User: A lone tyrosine stands out at this site, in a helical surface rich in leucine and arginine. It belongs to a DUF327 domain-containing protein from unclassified Bacillota, and the target may be just one domain of it.

Target sequence: MSMKVGRRRAEPGTVTTGRGTAWRGQARSTAFQDELRVRQAELQAETERTIADVDAAAARLRAELSLEALREYKEAIRQAVSAALARMYAVQAETGFGRGGRRRLLFVVRTIDAKLEEMTRMLLARERDNLALVARLDEIRGLLLDLYQ

Starting minibinder, 93 residues: PPPEEDEDEDEEEIQERFERMHEAYERFIERAERRLERNPDGDDSLALIEFLIDAFFEYHEEMDEALAPYYDRDGRFRFSERDRERFRRRRRD

Co-folded model of the target and the binder:
Amino acid sequence: MSMKVGRRRAEPGTVTTGRGTAWRGQARSTAFQDELRVRQAELQAETERTIADVDAAAARLRAELSLEALREYKEAIRQAVSAALARMYAVQAETGFGRGGRRRLLFVVRTIDAKLEEMTRMLLARERDNLALVARLDEIRGLLLDLYQ
Amino acid sequence: PPPEEDEDEDEEEIQERFERMHEAYERFIERAERRLERNPDGDDSLALIEFLIDAFFEYHEEMDEALAPYYDRDGRFRFSERDRERFRRRRRD
């Protein structure tokens, strides 16, 4: 039985090498976590900016009821959705929970698409239906916020 | 005041275009959702979602371009408050 112990003790140099590897692995893991935190903070700031842009575009659309305001509003929404998608790419290292976020993103965007189409039709058919327009703007804002929390 | 029938025809035509475009995208979305269900763990699933999102907004850009002839030079829809007042005067009394 002592020969088995001796052979195991003849490998302490591997343990020393393992220490060096553990140092590199720890440094890589810490650096990777820091890079991920910085990227996530940048993406969060971007999503906050895009929500603010959506609010500004919605306010302009309510005030002007014009094609230019409608197109700017749709573009602001596109940017907010793109920011949410970018967050999913950045945090997708393990897929378990990311899959639910993917389906939710698609469902929310489909719902927003339908409401944007309704708003376009309202602008064509009714010049003074501001109450219905405001309701759609509020609904879309709520849907966008759902994407971020 | 006979020319107002052209405005009603334009609105109906635009609505029909929206419906046709929406139906085409709806069929496409349903196919993509079934593809996602078959391969939910694939790296392609997020790219497919991104492609669908781009398609939704391209649909809206295309539709907004189709609406462009209905804007006045101030960027407002030609079905403006002034046009509506002309309709109100006809209807009034």
């Amino acid at each position: 039985m002592s020969m088995k112990v001796g052979r195991r003790r003849a490998e302490p140099g591997t343990v020393t090498t393992g220490r060096g590897t553990a140092w590199r692995g720890q440094a890589r893991s810490t650096a990777f976590q820091d890079e991920l935190r910085v990227r996530q903070a940048e993406l969060q700031a971007e999503t906050e900016r895009t929500i603010a842009d959506v609010d500004a575009a919605a306010a302009r659309l309510r005030a002007e009821l014009s094609l230019e305001a409608l197109r700017e509003y749709k573009e602001a929404i596109r940017q907010a959705v793109s920011a949410a998608l970018a967050r999913m790419y950045a945090v997708q290292a393990e897929t378990g929970f990311g899959r639910g976020g993917r389906r939710r993103l698609l469902f929310v965007v489909r719902t927003i698409d339908a409401k944007l189409e309704e708003m376009t039709r309202m602008l064509l058919a009714r010049e003074r239906d501001n109450l219905a327009l405001v309701a759609r703007l509020d609904e879309i804002r709520g849907l966008l916020l759902d994407l971020y929390q | 005041p006979p020319p107002e029938e052209d405005e009603d025809e334009d609105e109906e035509e635009i609505q029909e275009r929206f419906e046709r475009m929406h139906e085409a995208y709806e069929r496409f979305i349903e196919r993509a959702e079934r593809r996602l269900e078959r391969n939910p763990d694939g790296d392609d699933s997020l790219a497919l979602i991104e492609f669908l999102i781009d398609a939704f907004f391209e649909y809206h850009e295309e539709m907004d371009e189709a609406l462009a002839p209905y804007y006045d030079r101030d960027g407002r829809f030609r079905f403006s408050e002034r046009d509506r007042e002309r309709f109100r005067r006809r209807r009034r009394d």

How much of what follows is known?

Reply: The structures and all effects on binding are computed estimates, plausible but not measured.

User: Take F18L+E81H in the binder. F18, in helix 1, rests against the target's T120, R121 and L124, while E81, in helix 3, has no lasting contact. What happens?

Reply: The pair is predicted to be tolerated, with no real gain, so the starting design remains the incumbent. L18 only grazes R121 and L124, and H81 stays clear of the target. The aromatic ring appears dispensable.

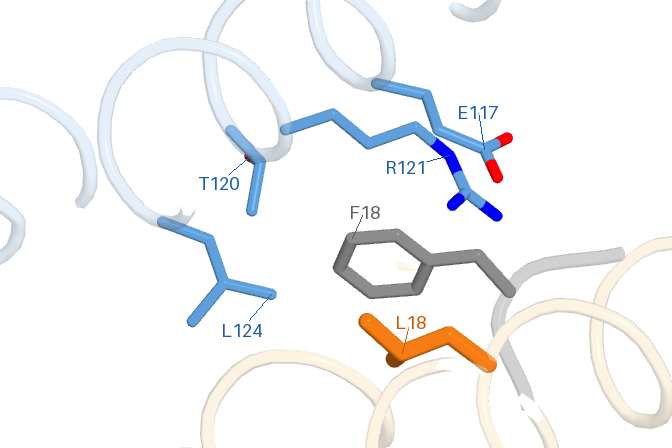
F18L near the target's E117, T120, R121 and L124, with the old side chain gray, the new one orange and target residues blue. Each close-up shows one of several predicted models, with close polar atoms joined by dashes; the text counts only contacts that most of the models share.

User: What about L46M+I49Q, in binder helix 2? L46 lies against the target's M88, Y89, Q92 and R102, and I49 against R102 and L105.

Reply: This mutant is a far poorer predicted binder and is dropped. M46 keeps only Y89, and Q49 only R102. A flexible chain and a polar amide probably fill this largely nonpolar patch less well than branched hydrocarbons, though their effects cannot be separated.

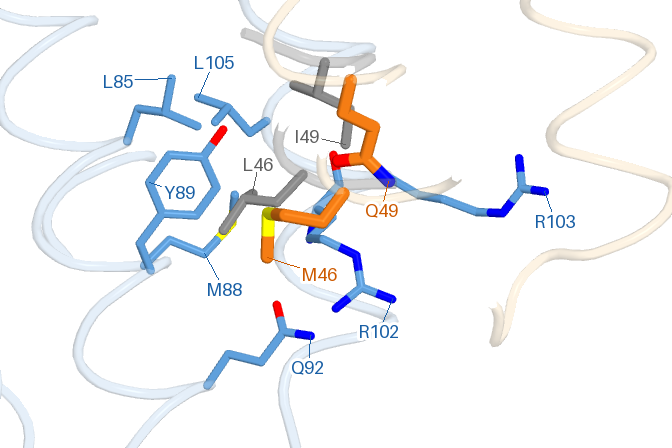
L46M+I49Q with the target's L85, M88, Y89, R102 and L105.

User: And L46W+F57D? Besides L46, this replaces F57, which sits in helix 2 against the target's I77, R78 and V81.

Reply: It is predicted to be severely damaging, and the incumbent stays. No reliable pose emerges, so the new contacts are unknown. Tryptophan may be too bulky, and aspartate would put a charge against nonpolar side chains.

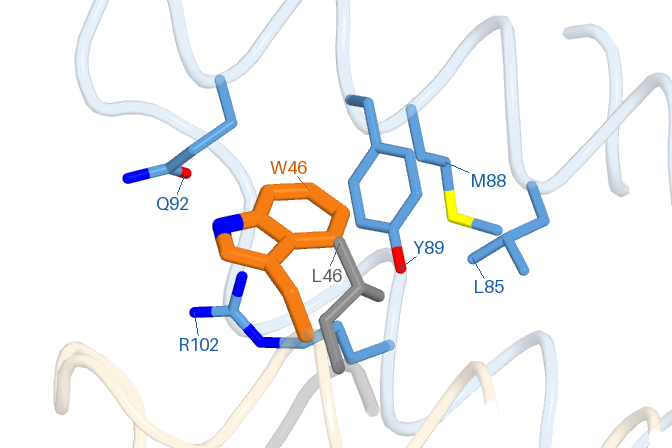
L46W with the target's L85, M88, Y89, Q92 and R102.

User: Consider Q15N+Y71S. Binder Q15, in helix 1, has no consistent partner, and Y71, in a loop, touches the target's L67.

Reply: Predicted binding is essentially unchanged, and neither replacement is kept. N15 also lacks a partner, and S71 hardly reaches L67. The pose shifts and binder F77 meets L67, perhaps covering for the missing ring.

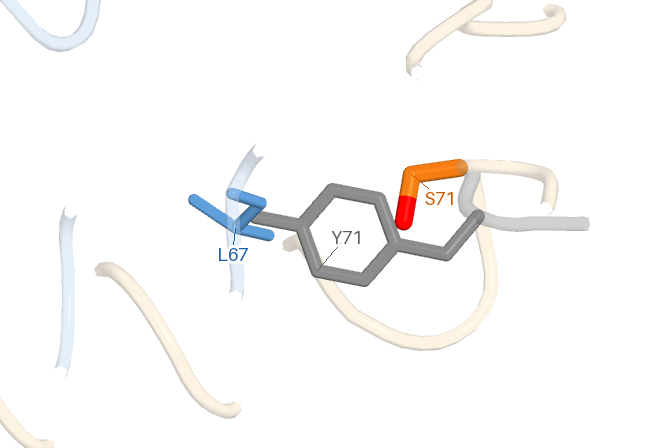
Y71S beside the target's L67.

User: How does F18L+F56V fare? F18 again starts against T120, R121 and L124, and F56, in helix 2, covers the target's L106, V109, R110 and D113.

Reply: The pair is predicted to boost binding and becomes the incumbent. L18 has no persistent contact, V56 touches V109 and D113, and binder Y25 gains a hydrogen bond to R110. A smaller residue at 56 may let the helices settle closer. F18L made little difference in its earlier pairing, but F56V never appears alone, so the credit stays shared.

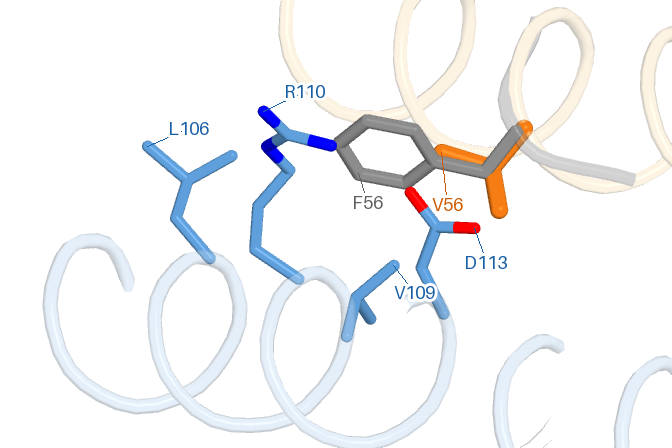
F56V with the target's L106, V109, R110 and D113.

User: What does E58D do? E58, in binder helix 2, just brushes the target's R78.

Reply: It is predicted to be neutral and is not carried forward. D58 forms a salt bridge with R78, but binder D54 and E61 already pair with that arginine in the starting design, so another acid may add little.

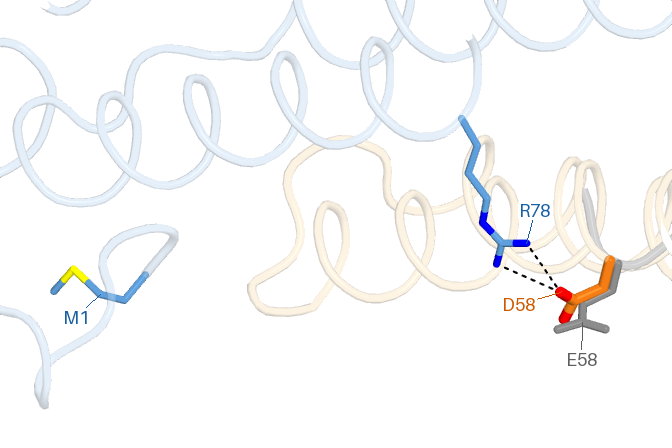
E58D near the target's R78.

User: And H22R? H22, in binder helix 1, makes only glancing contact with the target's E117.

Reply: The mutant is a better predicted binder, so H22R joins F18L+F56V in the incumbent. R22 lies along E117 and forms salt bridges with it and D113. Arginine's reach and positive charge likely suit these acids, a helical turn apart, better than a short, mostly neutral histidine.

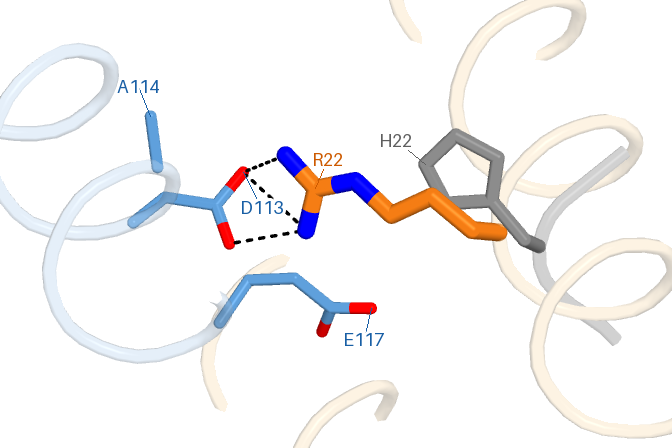
H22R with the target's D113, A114 and E117.

User: What about L52F, where the helix 2 leucine leans on the target's L106?

Reply: The replacement is predicted to be tolerated, leaving the incumbent in place. F52 spreads over L106, V109 and R110. However, binder L46 loses R102, E50 its hydrogen bond to Y89, and I53 its contact with L105. Gains and losses seem to cancel.

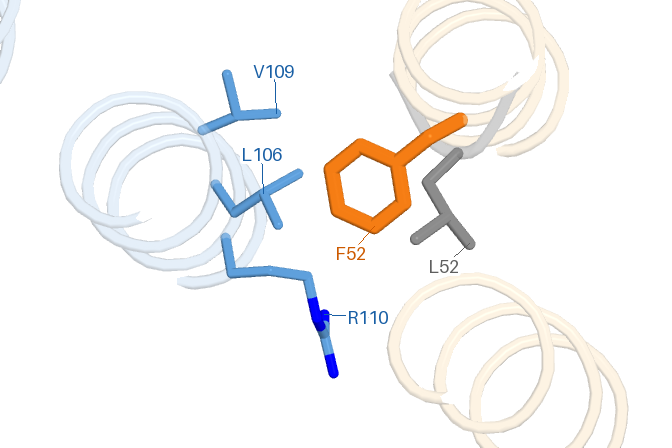
L52F with the target's L106, V109 and R110.

User: Suppose R22Y replaces the arginine that bridges D113 and E117.

Reply: That is predicted to diminish binding, so R22 stays. Y22 finds no stable partner, and new contacts elsewhere do not compensate. With histidine also trailing arginine, a long, positive side chain looks like the useful feature.

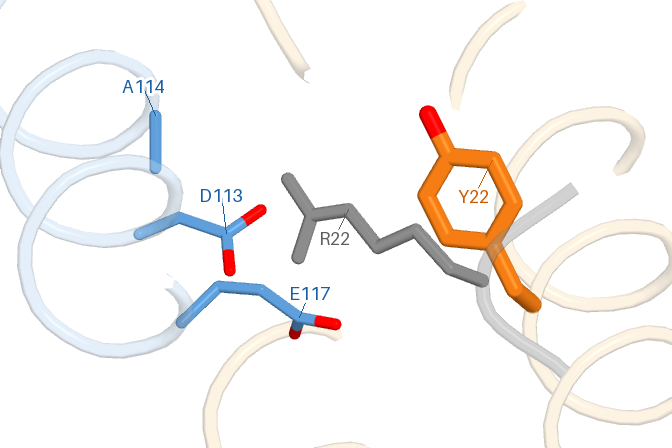
R22Y with the target's D113, A114 and E117.

User: Take L46F+H60Q. L46 now touches M88, Y89 and R102. H60, in helix 2, lies against the target's K74, L116 and E117 and hydrogen-bonds to D113.

Reply: A poorer predicted binder results, and it is set aside. F46 touches L85 and Y89 but loses M88 and R102. Q60 hydrogen-bonds to K74 and D113 and keeps L116, but leaves E117. Either altered fit could be responsible.

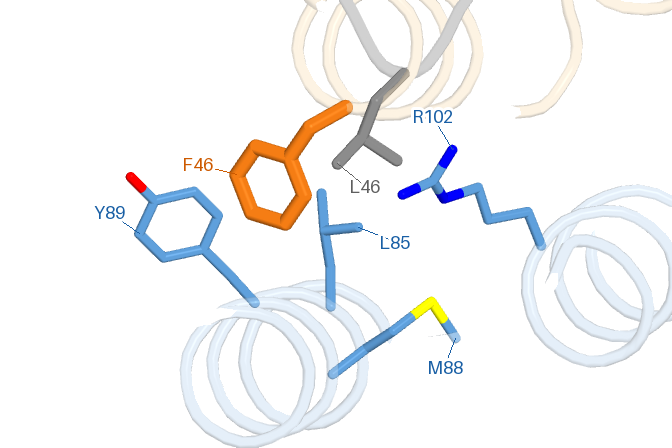
L46F with the target's L85, M88, Y89 and R102.

User: And L18K+S45A? L18 is at the fringe of the target's R121, and S45, in helix 2, hydrogen-bonds to R102.

Reply: Predicted binding hardly moves, and the incumbent holds. K18 has no regular contact, and A45, lacking a hydroxyl, only skims R102. That hydrogen bond seems to contribute little, perhaps because water can replace it.

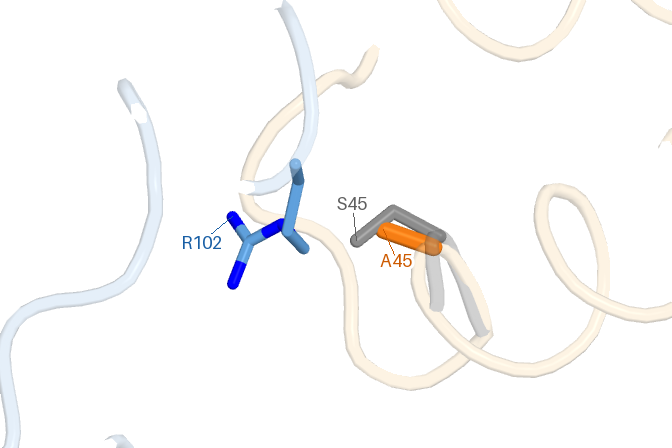
S45A beside the target's R102.

User: What of I29A? I29, in binder helix 1, rests on the target's R110.

Reply: It is predicted to be tolerated but is not adopted. A29 still touches R110, and binder L36 picks up R103 and L106, while L52 and I53 lose some packing. The interface apparently adjusts to the smaller residue.

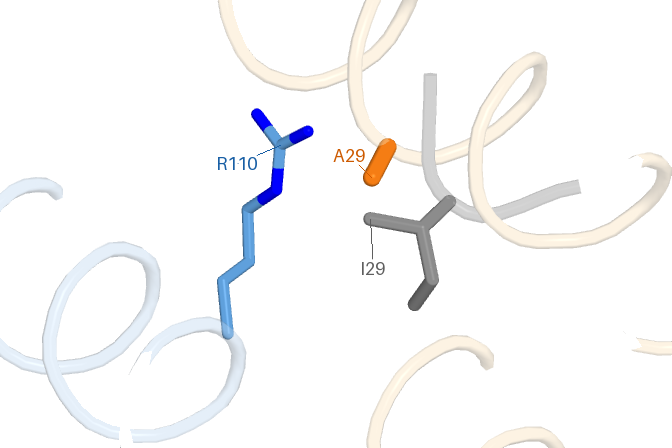
I29A beside the target's R110, with the old binder laid onto the new pose.

User: How about E33D+E50D? E33, in helix 1, lies against R110 and forms a salt bridge with it. E50, in helix 2, touches the target's L85 and hydrogen-bonds to Y89.

Reply: Together they are predicted to be damaging, so both glutamates remain. D33 keeps the salt bridge without the packing, and D50 keeps L85 without the bond to Y89. Binder I53 also loses L105. Since charge is preserved, shorter reach at either position is the likely cause.

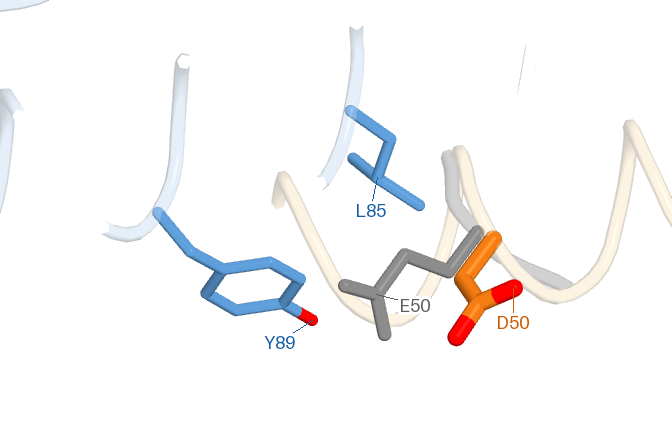
E50D with the target's L85 and Y89.

User: Consider E11Q+H60Y. E11, in helix 1, forms a salt bridge with the target's R126, and H60 sits among K74, D113, L116 and E117.

Reply: This mutant is a poorer predicted binder than the incumbent, which stays. Q11 trades the salt bridge for a hydrogen bond to the L124 backbone. Y60 touches K74 and L116 and bonds to D113 but, like Q60, misses E117. Binder D54 also loses its salt bridge to R78. The lost charge pairs or the larger ring could explain it.

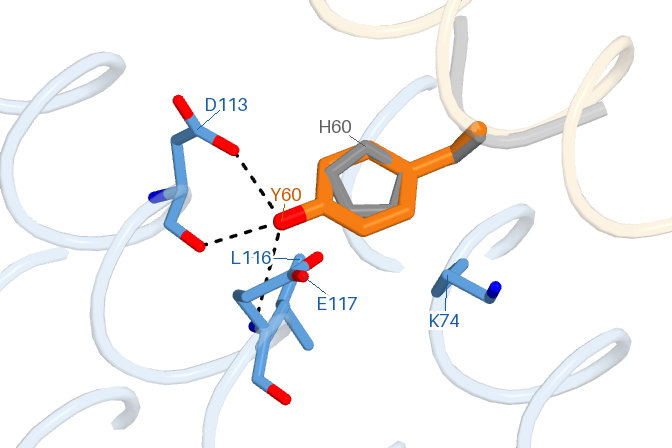
H60Y with the target's K74, D113, L116 and E117.

User: And E33D+L46K? E33 starts against R110, and L46 against M88, Y89 and R102.

Reply: The combination is predicted to diminish binding and is discarded. D33 leaves R110 and barely reaches L106, while K46 retains only Y89. The E50 bond to Y89 goes too. Lysine may sit badly on a nonpolar patch flanked by arginines, but E33D could share the blame.

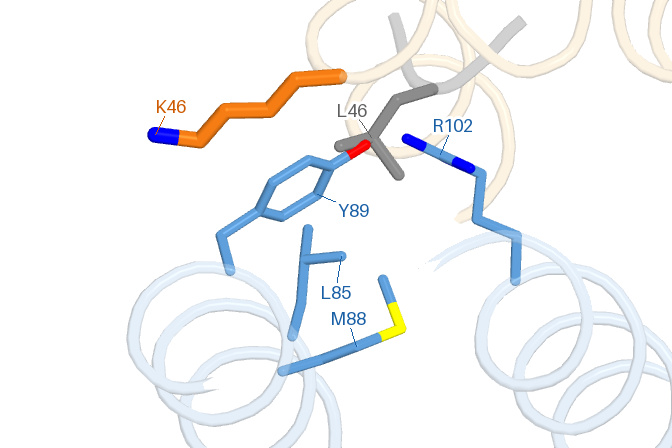
L46K with the target's L85, M88, Y89 and R102.

User: Which design comes out best?

Reply: F18L+H22R+F56V is a far better predicted binder than the start, with a confidently modelled interface.

Final sequence: PPPEEDEDEDEEEIQERLERMREAYERFIERAERRLERNPDGDDSLALIEFLIDAVFEYHEEMDEALAPYYDRDGRFRFSERDRERFRRRRRD

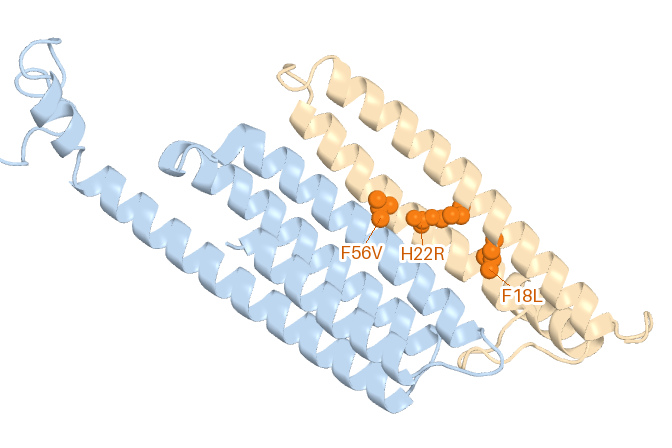
The final complex, with the target pale blue, the binder pale orange and the side chains that differ from the start as orange spheres.

User: What does this target want from a binder?

Reply: The predictions favor a helix that lays nonpolar L46, I49, I53 and F57 along the target's I77, V81, M88, Y89, L105 and V109 and the stems of nearby arginines. Every mutant replacing L46 fares worse, although each carries a second replacement. A compact valine at 56 is favored, at least alongside L18.

Around that core, the clearest preference is for arginine at binder position 22, facing the target's D113 and E117. The predictions also lean toward keeping H60 near those acids, and glutamates at 11, 33 and 50 to reach R126, R110 and Y89, though that evidence comes from paired replacements. Binder positions 18, 29, 45, 52, 58 and 71 look more forgiving.

They argue against tyrosine at 22, shortening the acids at 33 and 50 together, and probably polar or oversized residues at 46, 49 and 57. An added contact alone does not ensure better predicted binding.